# Fitting a nanobody to a DUF6973 domain

The surface this nanobody covers is built mainly from helices, with neighboring strands and loops. It belongs to a DUF6973 domain-containing protein from Treponema pedis, and the sequence shown may be just one domain of that protein.

Target: MKRDEGSERGAFRHALWQSIIASKDGFSVATDIGNGHDKDILKMNKPPYADLESADAFAEQLNNIIGRGIGLDNTNASPSELAKMVLDEFHTNGLFTVTKNEDGSYGAQYTRLSKEEYDYAIGILNKLNEKGLINK

Starting nanobody: QVQLVESGGGLVQAGGSLRLSCAASGFTGRIPHMYWYRQAPGKEREWVAAITWFGDETEYADSVKGRFTISRDNAKNTVYLQMNSLKPEDTAVYYCYVTGYGNYWGQGTQVTVSA

Every structure and outcome here is computed: a model's assessment of the predicted interface decides each result, and nothing is measured in an assay.

Each trial makes one or more swaps in the parent, the best design so far. Numbering runs sequentially along each chain and follows no antibody scheme. The binder's three variable loops are called CDR1, CDR2 and CDR3.

## The binder's three loops

Trial 1. What does P32→L do in CDR1?

Result: The variant is less likely to bind, by the model. Leucine frees the backbone from proline's ring and adds bulk, but neither this variant nor the starting design is placed reliably on the target, so contacts cannot explain the decline. P32 stays.

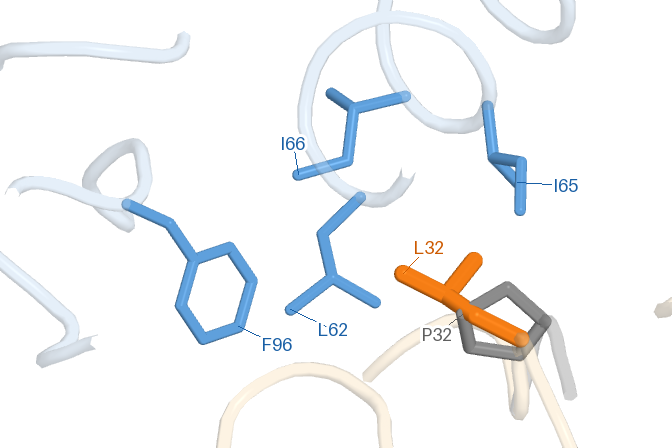
P32→L is shown with the old binder laid onto the new pose, the old side chain gray, the new one orange, and target L62, I65, I66 and F96 blue. These views use one predicted model apiece and draw its polar contacts as dashes; the text counts only contacts that most of the models share.

Trial 2. How does N103→G fare in CDR3?

Result: By the model, binding is less likely. Glycine removes an amide and loosens the backbone, but the placement is too uncertain to say whether either matters. The parent keeps N103.

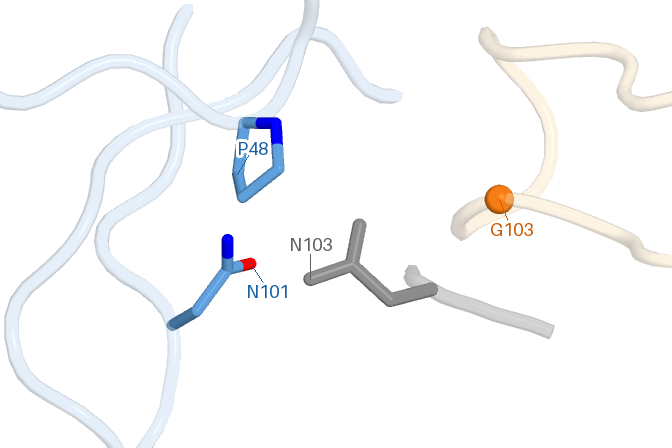
N103→G is shown with target P48 and N101.

Trial 3. What follows from G100→S, in the same loop?

Result: The model rates this design less likely to bind, and G100 stays. The loop may need a backbone shape that favors glycine, though there is no dependable pose to check this against.

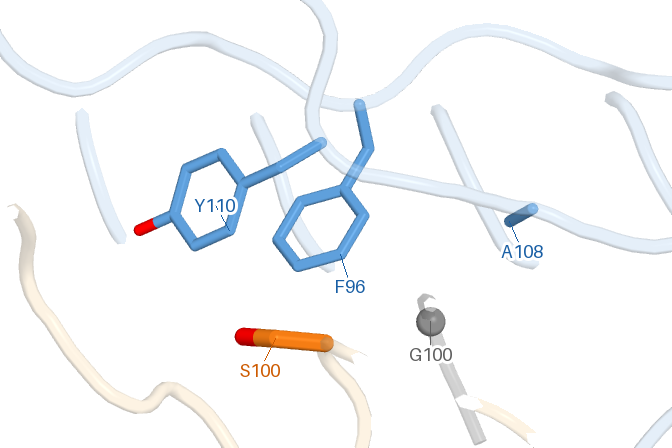
G100→S appears with target F96, A108 and Y110.

Trial 4. What happens when E57→S removes a negative charge from CDR2?

Result: Predicted binding becomes less likely, so E57 remains. With the binder's position unsettled, no target partner can be assigned to the lost charge.

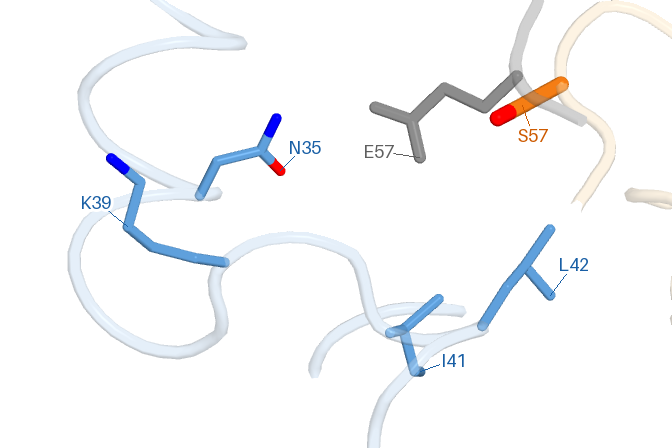
E57→S is drawn with target N35, K39, I41 and L42.

Trial 5. What is the effect of Y97→A at the base of CDR3?

Result: The alanine variant is less likely to bind, by the model, and is set aside. Removing an aromatic ring could affect the loop's support or the interface, and the uncertain poses cannot distinguish the two.

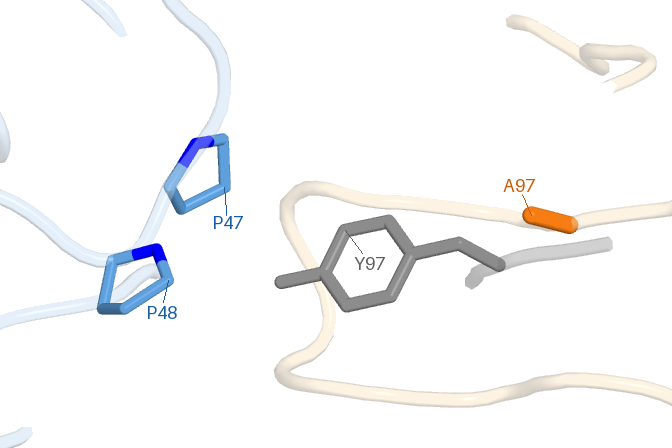
Y97→A is shown with target P47 and P48.

Trial 6. How does the larger ring of Y35→W fare in CDR1?

Result: The model makes binding less likely. Tryptophan adds bulk and gives up tyrosine's hydroxyl, but no trustworthy contacts connect either change to the outcome. Y35 stays.

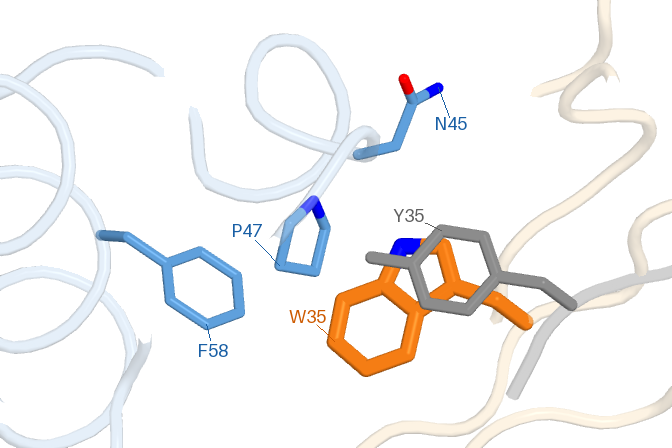
Y35→W appears with target N45, P47 and F58.

Trial 7. What do Y97→A + G100→R do together in CDR3?

Result: The pair leaves the design less likely to bind, by the model, and neither swap is kept. Y97→A is already unfavorable alone, so arginine's own effect is unknown. The pose remains unresolved.

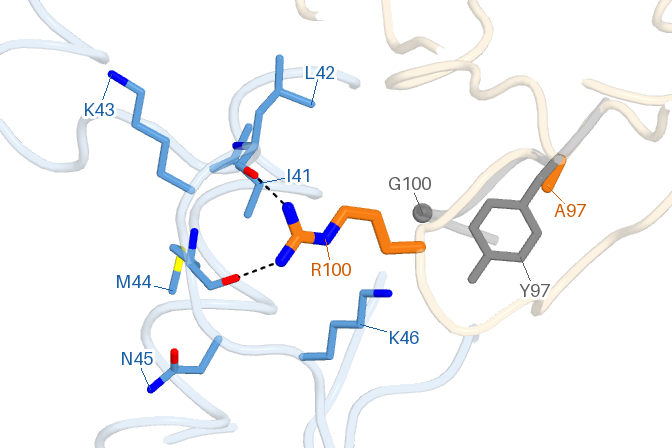
Y97→A + G100→R is shown with target I41 through K46, the old binder laid onto the new pose.

Trial 8. What comes of Y101→V in CDR3?

Result: Binding is less likely in the model's view, and Y101 remains. Valine lacks tyrosine's reach and hydroxyl, although no particular lost contact can be identified.

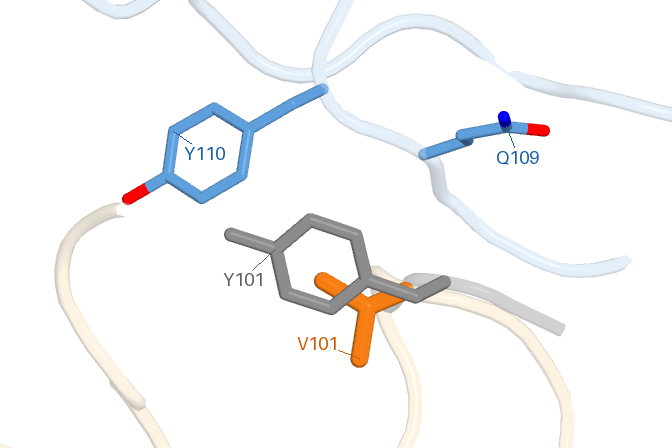
Y101→V is drawn with target Q109 and Y110.

Trial 9. How does T52→I change the picture in CDR2?

Result: The design is predicted to be less likely to bind. A small polar side chain becomes larger and nonpolar, but without a reliable pose the cause stays open. T52 is retained.

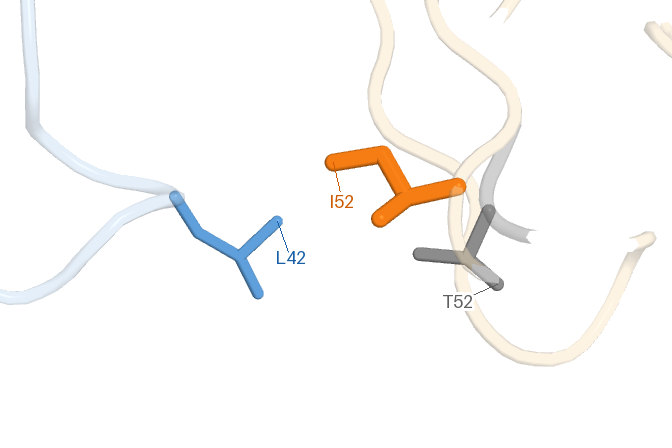
T52→I appears with target L42, the old binder laid onto the new pose.

Trial 10. What does R30→T do in CDR1?

Result: By the model, the variant is less likely to bind, so R30 stays. The swap removes both length and positive charge, and the uncertain placement does not reveal which matters.

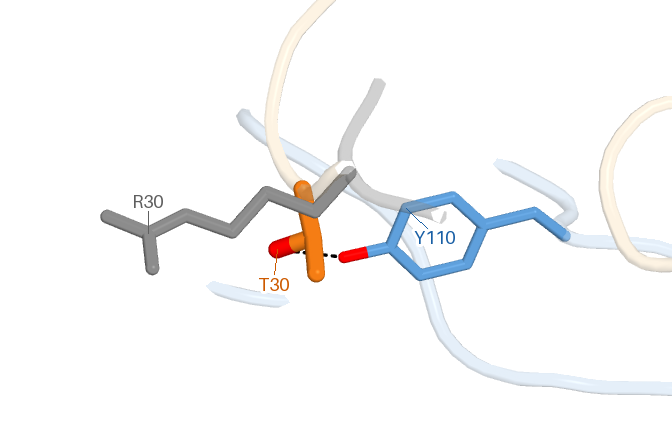
R30→T is shown with target Y110.

## The base of CDR2

Trial 11. What is the effect of A50→L?

Result: The design is more likely to bind, by the model, and becomes the parent. The binder now has a credible pose, with its L50 resting against target K46. Lysine has a hydrocarbon stretch beneath its charged tip, and leucine may reach it where alanine cannot.

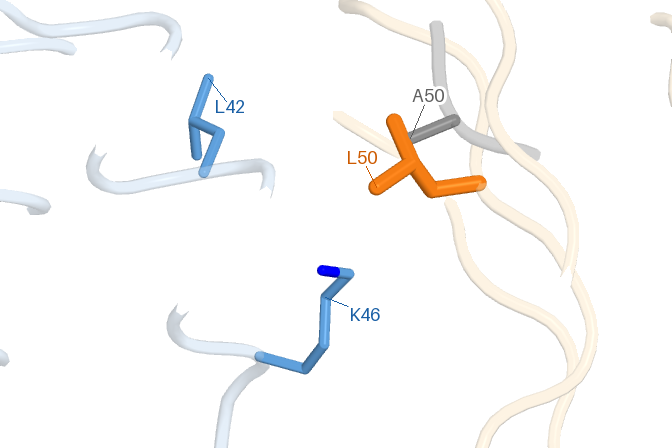
A50→L is drawn with target L42 and K46.

## CDR1, CDR3 and the target's helices

Trial 12. How do H33→I + T99→I fare, in CDR1 and CDR3 respectively?

Result: Together they make binding more likely, by the model, and both join L50 in the parent. Binder H33 lies against target L42 and F58 and hydrogen-bonds to Q61. Its replacement, I33, gives up that bond and touches target L42 and L62. Binder T99 contacts target F58, while I99 also reaches P47 and F96.

The whole binder shifts. Its R30 backbone gains a hydrogen bond to target Y110, and its P32 and T52 settle against target I65. Binder Y35 and Y37 lose their contacts with target P47, and binder L50 leaves target K46. The isoleucines plausibly suit this nonpolar patch better than the polar residues they replace, but neither can be credited alone.

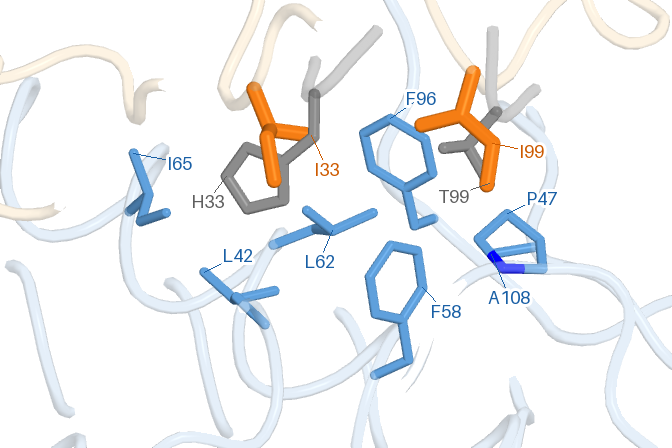
H33→I + T99→I is shown with target L42, P47, F58, L62, I65, F96 and A108.

Trial 13. What happens with R30→F in CDR1?

Result: The model finds this design more likely to bind, and F30 is carried forward. Binder R30 touches target G69 and forms a salt bridge with D73. Phenylalanine loses that bridge but lies against target I66, G69, I70 and E89, keeping the backbone hydrogen bond to Y110.

Elsewhere, binder P32 gains contact with target I66, binder Y35 hydrogen-bonds to the backbone of target M44, and binder L50 meets target N45. Binder I33 and E59 part from target L42 and K43, respectively.

Glycine in a helix leaves room for a ring to approach, so covering target G69 and its neighboring isoleucines may be worth more than the salt bridge. Threonine would be too small to do this, which fits trial 10, although that trial has a different parent.

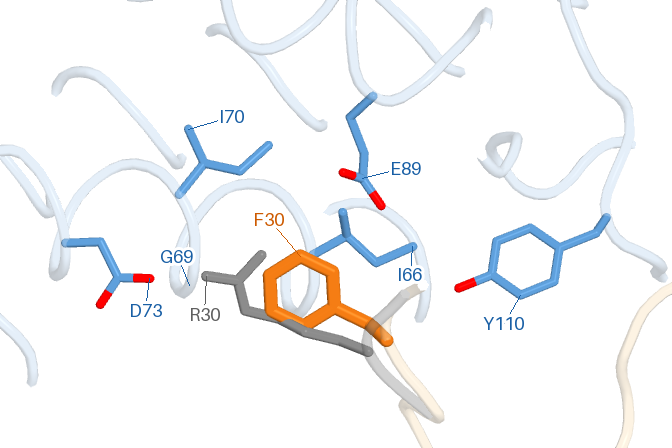
R30→F appears with target I66, G69, I70, D73, E89 and Y110.

## CDR2 and the edges of the site

Trial 14. What does D56→Q do?

Result: The variant is far less likely to bind, by the model, and D56 stays. Both side chains touch target F27, so the local contact does not explain the large drop. Binder E57 gains contact with target F27 and a salt bridge to R68, and binder E59 returns to target K43. Meanwhile, binder Y35, W53 and Y101 lose their M44 hydrogen bond, I65 packing and N93 packing on the target, respectively.

Those losses span all three loops, suggesting that the longer, neutral side chain disturbs how the binder sits. A new salt bridge is no guarantee of a better interface.

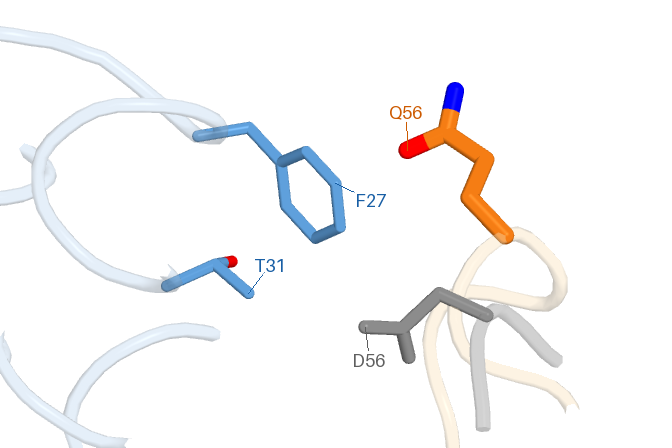
D56→Q is drawn with target F27 and T31.

Trial 15. What follows from L50→N?

Result: Binding becomes less likely, by the model, and the parent keeps L50. Leucine rests against target N45, whereas asparagine hydrogen-bonds to target K46. Binder E59 gains contact with target K43, but binder Y35 loses its bond to target M44, and binder W53 and F54 come away from target I65 and R68, respectively. Since leucine also beats alanine here, the position seems to favor nonpolar bulk, even beside polar target residues.

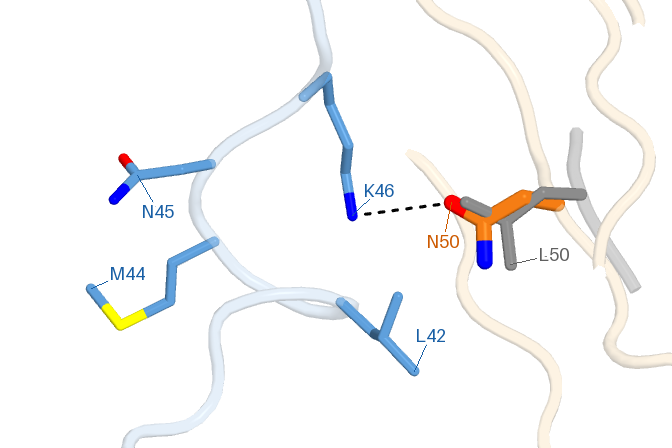
L50→N is shown with target L42, M44, N45 and K46.

## The whole interface

The best design carries R30→F + H33→I + A50→L + T99→I. By the model, it is far more likely to bind than the start, and its interface is predicted with confidence.

Final nanobody: QVQLVESGGGLVQAGGSLRLSCAASGFTGFIPIMYWYRQAPGKEREWVALITWFGDETEYADSVKGRFTISRDNAKNTVYLQMNSLKPEDTAVYYCYVIGYGNYWGQGTQVTVSA

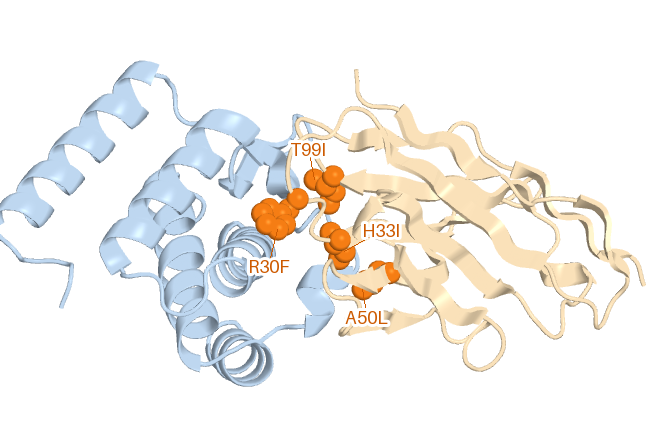
The final complex shows the target in pale blue and the binder in pale orange, with side chains that differ from the start as orange spheres.

The predictions favor nonpolar coverage of the target's helices and the nearby F96. That means an aromatic ring at binder position 30 over target I66, G69 and I70, and isoleucines at binder positions 33 and 99, tested only together, against target M44, L62, F58 and F96. Leucine is preferred at binder position 50, beside target N45. Binder P32, T52, W53 and F54 extend the coverage around target I65.

Hydrogen bonds accompany this packing in the favored design. Binder T28 bonds to target N93, binder Y35 to the backbone of target M44, and binder Y101 to target N93, Q109 and R112. The backbones of binder F30 and G100 both bond to target Y110.

The predictions argue most strongly against glutamine in place of binder D56, and also against asparagine in place of L50. They favor keeping binder P32, Y35, T52, E57, Y97, G100, Y101 and N103 over the replacements tried, though those comparisons lack reliable poses. Overall, they favor well-fitted nonpolar side chains and discourage trading that fit for an extra hydrogen bond or salt bridge.